Nanobody mutations against a Chromatiaceae polyketide cyclase family protein

A tryptophan on a helix was the landmark of this site, lying among nonpolar side chains beside strands and loops rich in arginine. The target was a Chromatiaceae protein annotated as polyketide cyclase / dehydrase and lipid transport, and the binder was a 120-residue nanobody. All structures and binding outcomes here were computed by a predictive model, not measured.

Target sequence: MIKAQASTLIRRPPAPVFEFVADNFHRNYPRWSPEVKQFQVLSEGAIRTGWRARQVRVDVGRRTEATFRVSGYEPGRRLSFEGISRPFRVDYRFEPVHHHTRVTFTFELPRLELMWRPFERLIRATVQDSAERLVQNVKRLAEAELPAPDLRSPSGDALD

Starting nanobody: DVQLVESGGGLVQPGGSLRLSCAASGDTFSSYIMGWYRQAPGKQRELVATISGKGYTDYADSVKGRFTISRDNAKNTVYLQMNSLRPEDTAVYYCNALLLFGLVNFEMYWGQGTLVTVSS

Structure prediction before any mutation:
Amino acid sequence: MIKAQASTLIRRPPAPVFEFVADNFHRNYPRWSPEVKQFQVLSEGAIRTGWRARQVRVDVGRRTEATFRVSGYEPGRRLSFEGISRPFRVDYRFEPVHHHTRVTFTFELPRLELMWRPFERLIRATVQDSAERLVQNVKRLAEAELPAPDLRSPSGDALD
Amino acid sequence: DVQLVESGGGLVQPGGSLRLSCAASGDTFSSYIMGWYRQAPGKQRELVATISGKGYTDYADSVKGRFTISRDNAKNTVYLQMNSLRPEDTAVYYCNALLLFGLVNFEMYWGQGTLVTVSS
């Protein structure tokens, strides 16, 4: 199994970040993964466990297709996917840090085909590099698009 | 496709140094993870070192502290600086490139190899 994980601090409140990344995934995913050239929603209604989509990617001139489903959805906290046509798992986790959000992205290939096993170390480095790029792209977009937290009005001394 | 051509192999005395080069042809060199493998006679090919597009490196324990991998993305070239060479470093050294695409797909390319002989 190949697993890569990357985290970043997004200087925006958790609810808007979760909405941007998770609830609006169908709109925004191609923006932090520009390799995605087509994205087709295959389920009706809002994103929830069992929601399905299809993507077409072009990576360094190579066109591929993948169908996947939401495997976990925890409002405000977590969105996860698993591949249908190709084996992979993806997890986005959202944790509050004061008025900001730590986003943790996890990518897993549960099985490597036998021909690739001697190269696992190289493959792991490649996947880790991609995970780190992804979280930085999410950070840049979220910080450009979402309003900064309002720290100047604690007049009710909100205990949130 | 990418084509990889190694150079810099040769005969060297124990304790000596060599620098291997691997020139890559093709677009988007910075998208590949580059590596060096080696194969001694009668043995399996083994990983020596890897370097990511961003320059992060990793080494086999047997070469750590003696070998240094580096890359020059402007010249589409990866290097292996080999110091304090030992007879057990004798092998054909292969340059390797890996591309991940479409989330789960891999393409791998190999050079022809360059022979390094460490003997008195």

Residues are numbered sequentially along each chain, not by an antibody scheme. In the starting model, the binder's CDR3 reached from the target's Trp116 to its strand residues Arg57, Asp59 and Arg62. CDR1, CDR2 and the framework lay against the target's helical stretch from Arg121 to Asp129 and nearby loops. Each variant was made from the working design, the best one up to that point, and compared with it.

As far as predicted binding went, the pair T28I and F101Y was neutral. In CDR1, isoleucine rested on the target's Val60 as threonine had. In CDR3, tyrosine lay against the target's Asp59, Arg62 and Thr64 just as phenylalanine had. Neither mutation found a new partner, and the starting sequence remained the working design.

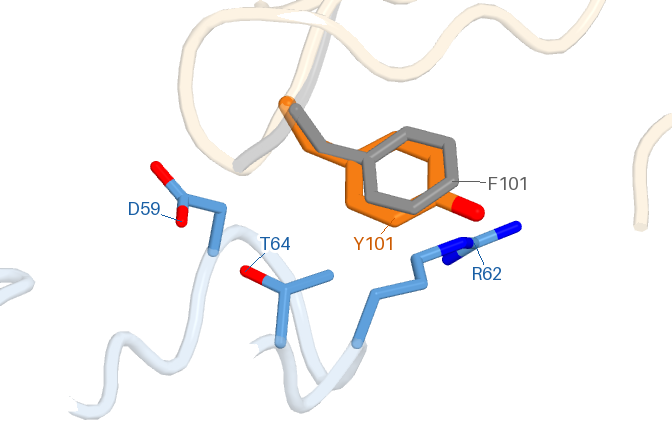
F101Y beside the target's Asp59, Arg62 and Thr64, with the old side chain gray, the new one orange and target residues blue. These views use one predicted model apiece and draw its polar contacts as dashes; the discussion ignores those that don't recur across predictions.

S31V moved predicted binding essentially nowhere. The binder's Ser31, in CDR1, had packed against the target's Val60, whereas valine only grazed it. That contact seemed to matter little, and serine stayed.

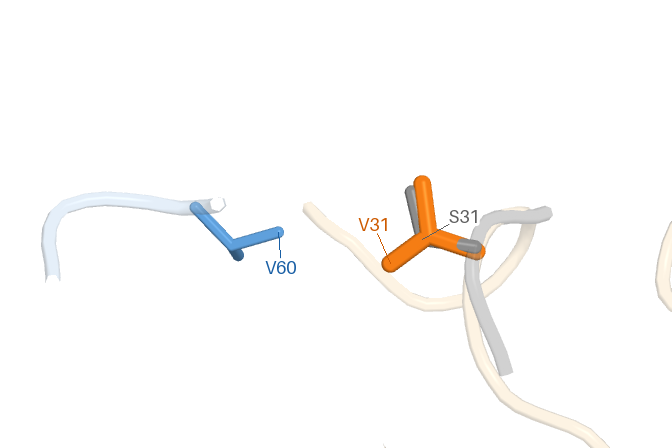
S31V and the target's Val60.

On this prediction, F101K made binding weaker. Lysine still reached the target's Asp59 and Arg62 but missed Thr64. The binder's Leu99 also came off Arg62, and its Leu103 off Arg57 and Phe88. A flat ring probably supported this part of CDR3 better than a flexible chain, whose positive charge may also have been unwelcome near the arginines. The mutation was dropped.

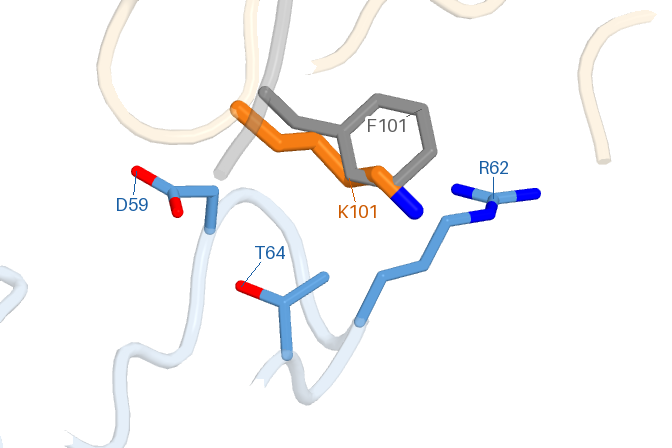
F101K with the target's Asp59, Arg62 and Thr64.

With G102I, the target was expected to be held more weakly. The binder's Gly102 had made a backbone hydrogen bond to the target's Asp59. The variant could not be placed with confidence, so its contacts were unknown. A branched side chain may have lacked room or prevented a backbone shape open to glycine, which was retained.

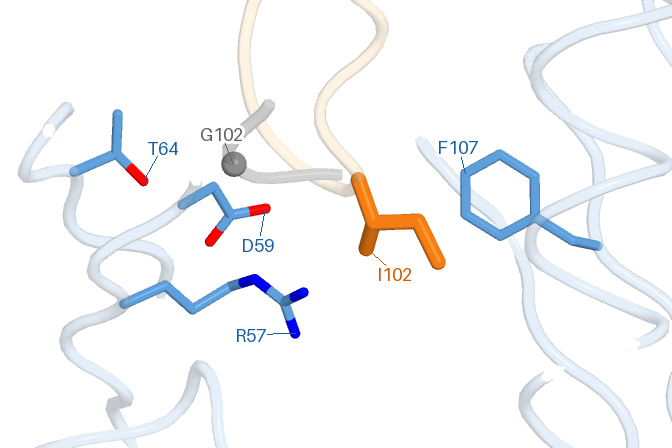
G102I laid onto the earlier design's pose, near the target's Arg57, Asp59, Thr64 and Phe107.

The L100Q variant was predicted to bind more strongly than the working design. In CDR3, Leu100 had packed against the target's Thr126 and Val127, and glutamine traded those contacts for a hydrogen bond to Ser130. The binder's Ile33 also gained Ala125 and Asp129, while its Leu98 took up Thr126. An amide apparently suited this partly polar stretch of helix and let its neighbours settle closer. L100Q entered the working design.

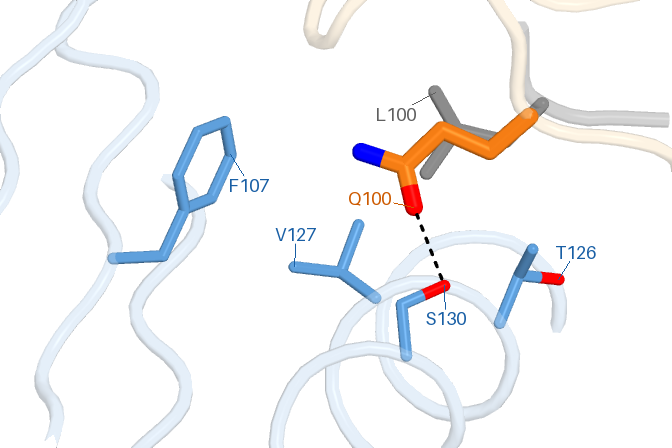
L100Q among the target's Phe107, Thr126, Val127 and Ser130.

For modelled binding, Y59L together with F101L was detrimental. The binder's Tyr59, in CDR2, had made a backbone hydrogen bond to the target's Arg121, but leucine there kept no lasting contact. Leu101 missed the target's Thr64, as lysine had. The binder's Ile33, Leu103 and Phe106 also lost Ala125, Arg57 and Leu109, respectively. Either mutation could have been responsible, and neither was kept.

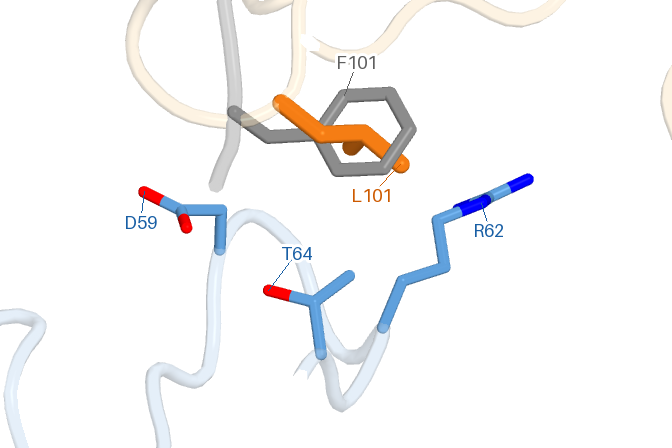
F101L against the target's Asp59, Arg62 and Thr64.

F101Y, now on its own, left predicted binding about where it was. The ring again covered the target's Asp59, Arg62 and Thr64, and the added hydroxyl appeared to be tolerated without contributing. The working design kept phenylalanine.

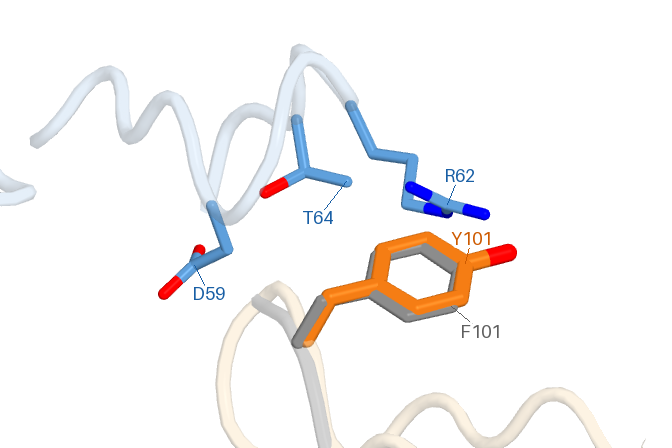
F101Y next to the target's Asp59, Arg62 and Thr64.

By the computation, F101T with G102H made binding much weaker. Threonine retained only the target's Arg62 from the ring's former partners. Histidine leaned on Arg57, but the backbone hydrogen bond from position 102 to Asp59 was gone. The binder's Leu103 lost Arg57 and Phe88, and its Ile33 lost Asp129. Removing the ring and the glycine together probably unsettled the loop, though their shares could not be separated. Both mutations were discarded.

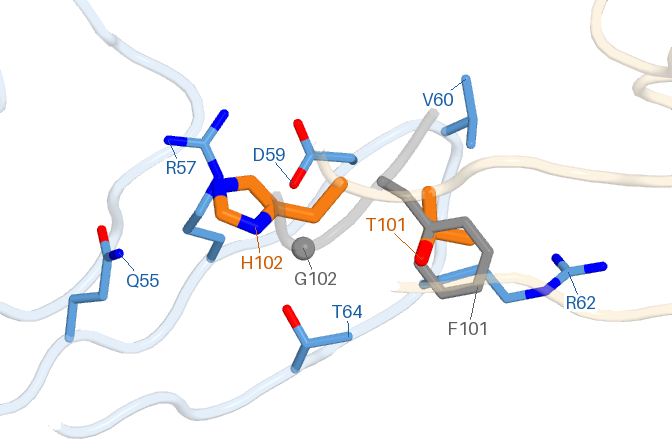
F101T and G102H with the target's Gln55, Arg57, Asp59, Val60, Arg62 and Thr64.

With F101Y and V104T adopted, the model had the target held more tightly. Tyr101 made the same contacts as phenylalanine. Further along CDR3, threonine preserved valine's packing on the target's Arg86, Phe88 and Leu109 and added a hydrogen bond to Arg86. Threonine has nearly the shape of valine, so it could offer a hydroxyl without giving up the fit. Since F101Y alone had been neutral in the same background, V104T was the likely source of the gain. Both joined the working design.

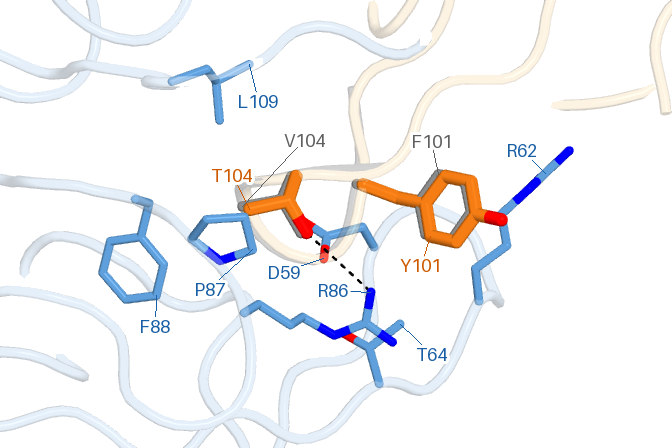
V104T and F101Y with the target's Asp59, Arg62, Thr64, Arg86, Pro87, Phe88 and Leu109.

The variant carrying Y32R and I33F, both in CDR1, was predicted to bind more weakly than the working design. The binder's Tyr32 had been hydrogen bonded to the target's Arg62, whereas arginine merely brushed Val60. Phe33 kept the target's Leu122, Ala125 and Thr126 but not Asp129, which the binder's Ser52 also lost. A new salt bridge from the binder's Asp1 to Arg62 evidently did not compensate. The cost could not be assigned to one mutation, and the pair was set aside.

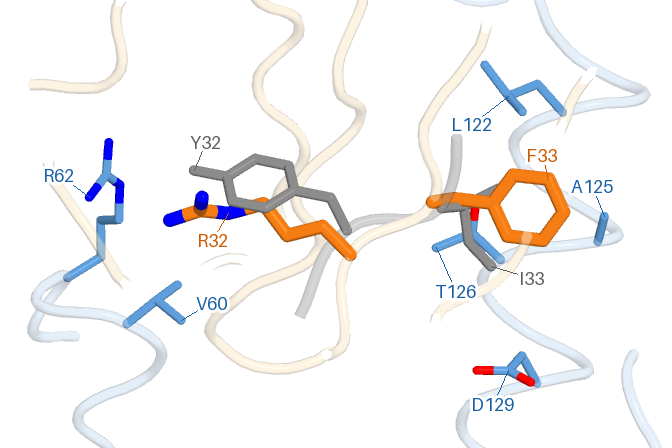
I33F and Y32R near the target's Val60, Arg62, Leu122, Ala125, Thr126 and Asp129.

In terms of expected binding, Y32R combined with D58A was unfavorable. Arg32 again gave up the hydrogen bond to the target's Arg62, and this time sat near the like charge of Arg133. In CDR2, alanine removed Asp58's salt bridge to the target's Arg121. The binder's Leu47 left Arg121 and its Ser52 left Asp129, although its Ser31 gained a backbone hydrogen bond and packing with Arg133. Both mutations made the binder more positive, plausibly a poor match for so many arginines. Neither was carried forward.

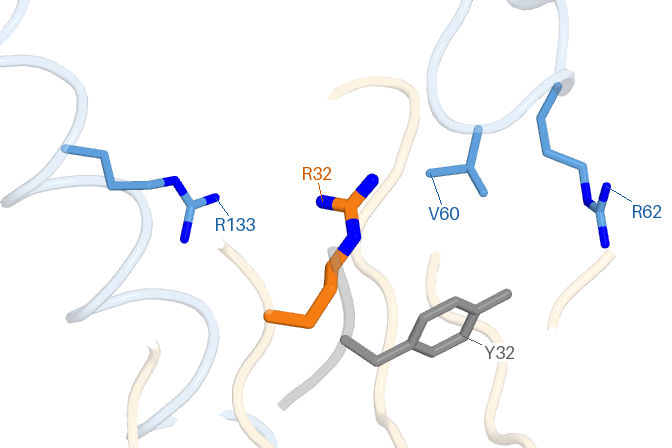
Y32R with the target's Val60, Arg62 and Arg133.

I33H and Y101Q together pushed predicted binding sharply downward. Histidine kept the target's Leu122 and Thr126 and hydrogen bonded to the latter, but let go of Ala125 and Asp129. Gln101 missed the target's Thr64, and the binder's Leu103 lost Arg57, as in every variant without an aromatic ring at 101. The binder's Ser52 also left Asp129, and its Lys54 came near the like charge of Arg133. Both the helix and strand contacts had suffered, so neither mutation could be singled out, and both were dropped.

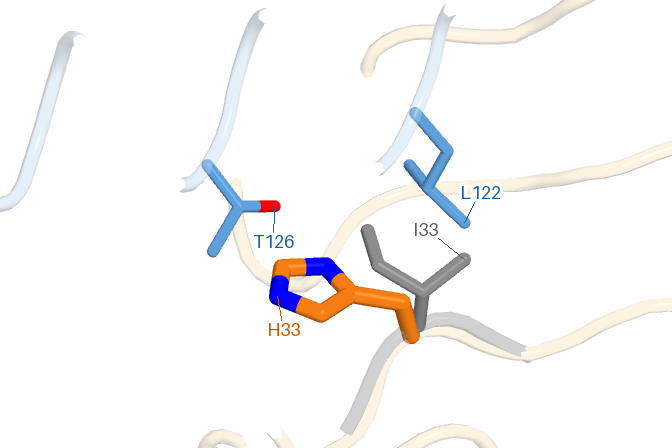
I33H by the target's Leu122 and Thr126, with the old binder laid onto the new pose.

According to the model, F106Y weakened binding. In CDR3, Phe106 had nestled among the target's Leu109, Trp116, Ile123 and Val127, and tyrosine kept only Trp116 and Ile123. The binder's Gln100 lost its hydrogen bond to Ser130 and rested on Thr126, while its Ile33 and Leu98 each lost a helix partner. The hydroxyl tolerated at 101 was probably a liability in these nonpolar surroundings. Phenylalanine stayed.

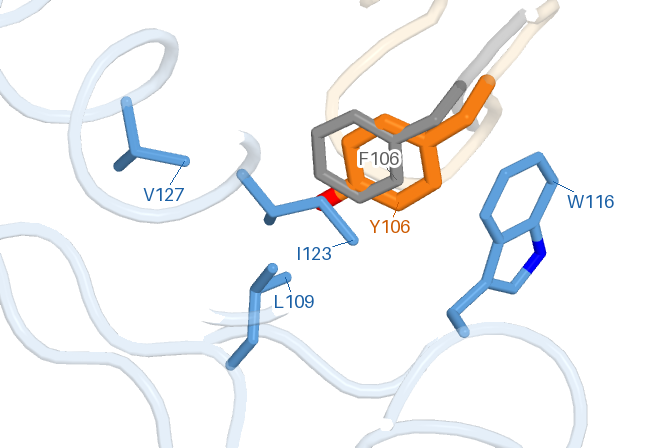
F106Y among the target's Leu109, Trp116, Ile123 and Val127.

With L98K, the predicted hold on the target was far looser. The CDR3 leucine had packed on the target's Trp116, Leu122, Ile123 and Thr126, whereas lysine touched Trp116 and Phe119 and the whole binder shifted. The binder's Ile33 came off Thr126 and Asp129, and its Leu47 off Arg121. New contacts, including a salt bridge from the binder's Lys54 to Asp129, did not make up the difference. The shift likely reflected the cost of putting a charge into a hydrophobic patch. Leucine was retained.

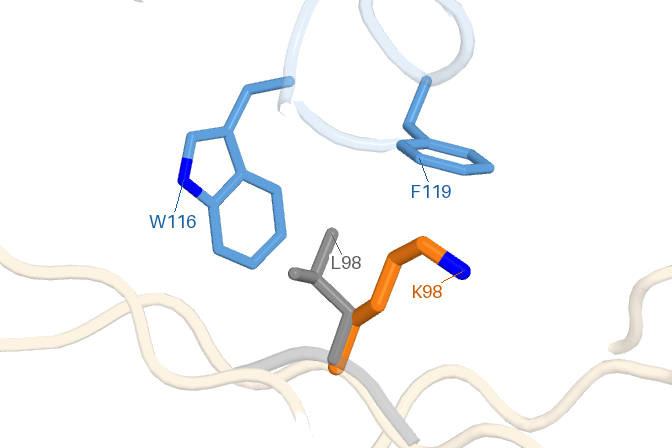
L98K with the target's Trp116 and Phe119, the old binder laid onto the new pose.

The Q100F variant was computed to bind more weakly than the working design. Phenylalanine packed on the target's Phe107, Thr126 and Val127 but could not make glutamine's hydrogen bond to Ser130. Together with the earlier leucine, this suggested that the polar contact was worth more here than nonpolar packing. Glutamine remained.

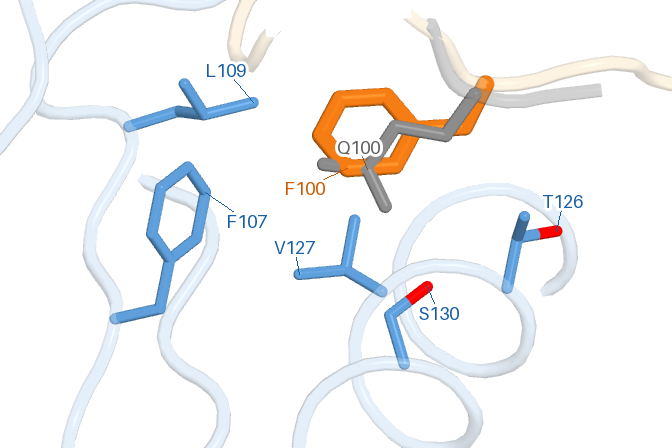
Q100F beside the target's Phe107, Leu109, Thr126, Val127 and Ser130.

As far as predicted binding went, I33V with N105H was highly beneficial. Valine kept the target's Leu122, Ala125 and Thr126 while releasing Asp129, to which the binder's Gly53 and Lys54 now made backbone hydrogen bonds. The binder's Tyr37 also gained Leu122. In CDR3, histidine packed on the target's Thr64 and Arg86, which asparagine had hardly reached in the working design. The binder's Ser52 lost its packing on Asp129, and its Phe106 lost Val127. The smaller valine may have let CDR2 approach the helix while histidine filled a gap, but neither was tested alone. Both entered the working design.

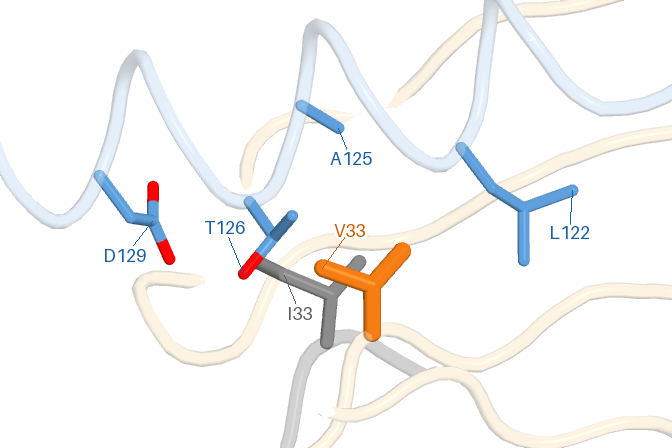
I33V with the target's Leu122, Ala125, Thr126 and Asp129.

D27Y pushed modelled binding downward. Neither aspartate nor tyrosine at this CDR1 position touched the target consistently. Elsewhere, the binder's Tyr37 lost Leu122 and its Lys54 lost its packing and backbone hydrogen bond with Asp129, while its Asp1 paired with Arg62 and its Phe106 regained Val127. The contacts did not explain how the effect travelled from position 27. The mutation was not kept.

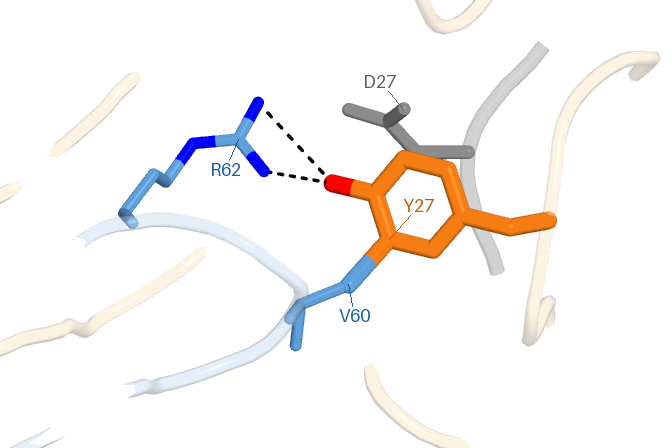
D27Y with the target's Val60 and Arg62.

The best design overall carried I33V, L100Q, F101Y, V104T and N105H. It was predicted to bind far better than the starting nanobody, with a confidently modelled interface.

Final nanobody: DVQLVESGGGLVQPGGSLRLSCAASGDTFSSYVMGWYRQAPGKQRELVATISGKGYTDYADSVKGRFTISRDNAKNTVYLQMNSLRPEDTAVYYCNALLQYGLTHFEMYWGQGTLVTVSS

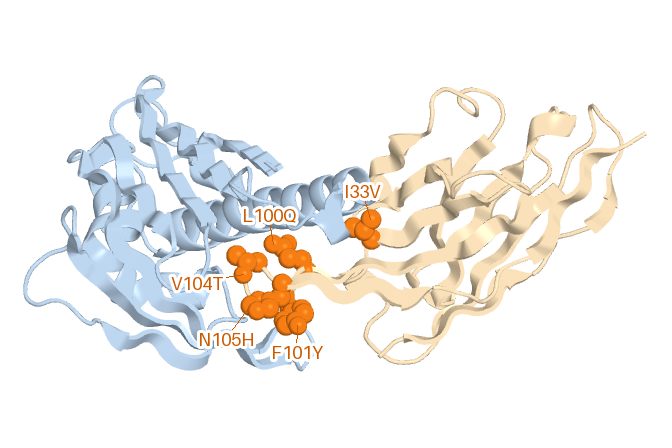
The whole final complex, with the target pale blue, the binder pale orange and side chains that differ from the start as orange spheres.

The predictions favored a nonpolar centre with well-placed polar groups around it. The binder's Leu98 and Phe106 carried the hydrophobic contact around the target's Trp116 and Ile123, joined by its Met108, Tyr37 and Trp110 around Phe119. Along the target's strands, the favored arrangement was phenylalanine or tyrosine at binder position 101, glycine at 102 and the unchanged Leu103. Glutamine at 100 suited the target's Ser130, and threonine at 104 its Arg86. Valine at 33 and histidine at 105 were favored as a pair, with CDR2 hydrogen bonded to the target's Asp129 and Glu132 and the binder's Asp58 paired with Arg121.

The predictions argued against a positive charge at 98, a hydroxyl on the ring at 106, a large nonpolar side chain at 100, loss of the ring at 101, bulk at 102 and tyrosine at 27. Arginine at 32, a ring at 33, alanine at 58 and leucine at 59 also appeared in variants predicted to bind more weakly, though only in combination with other mutations.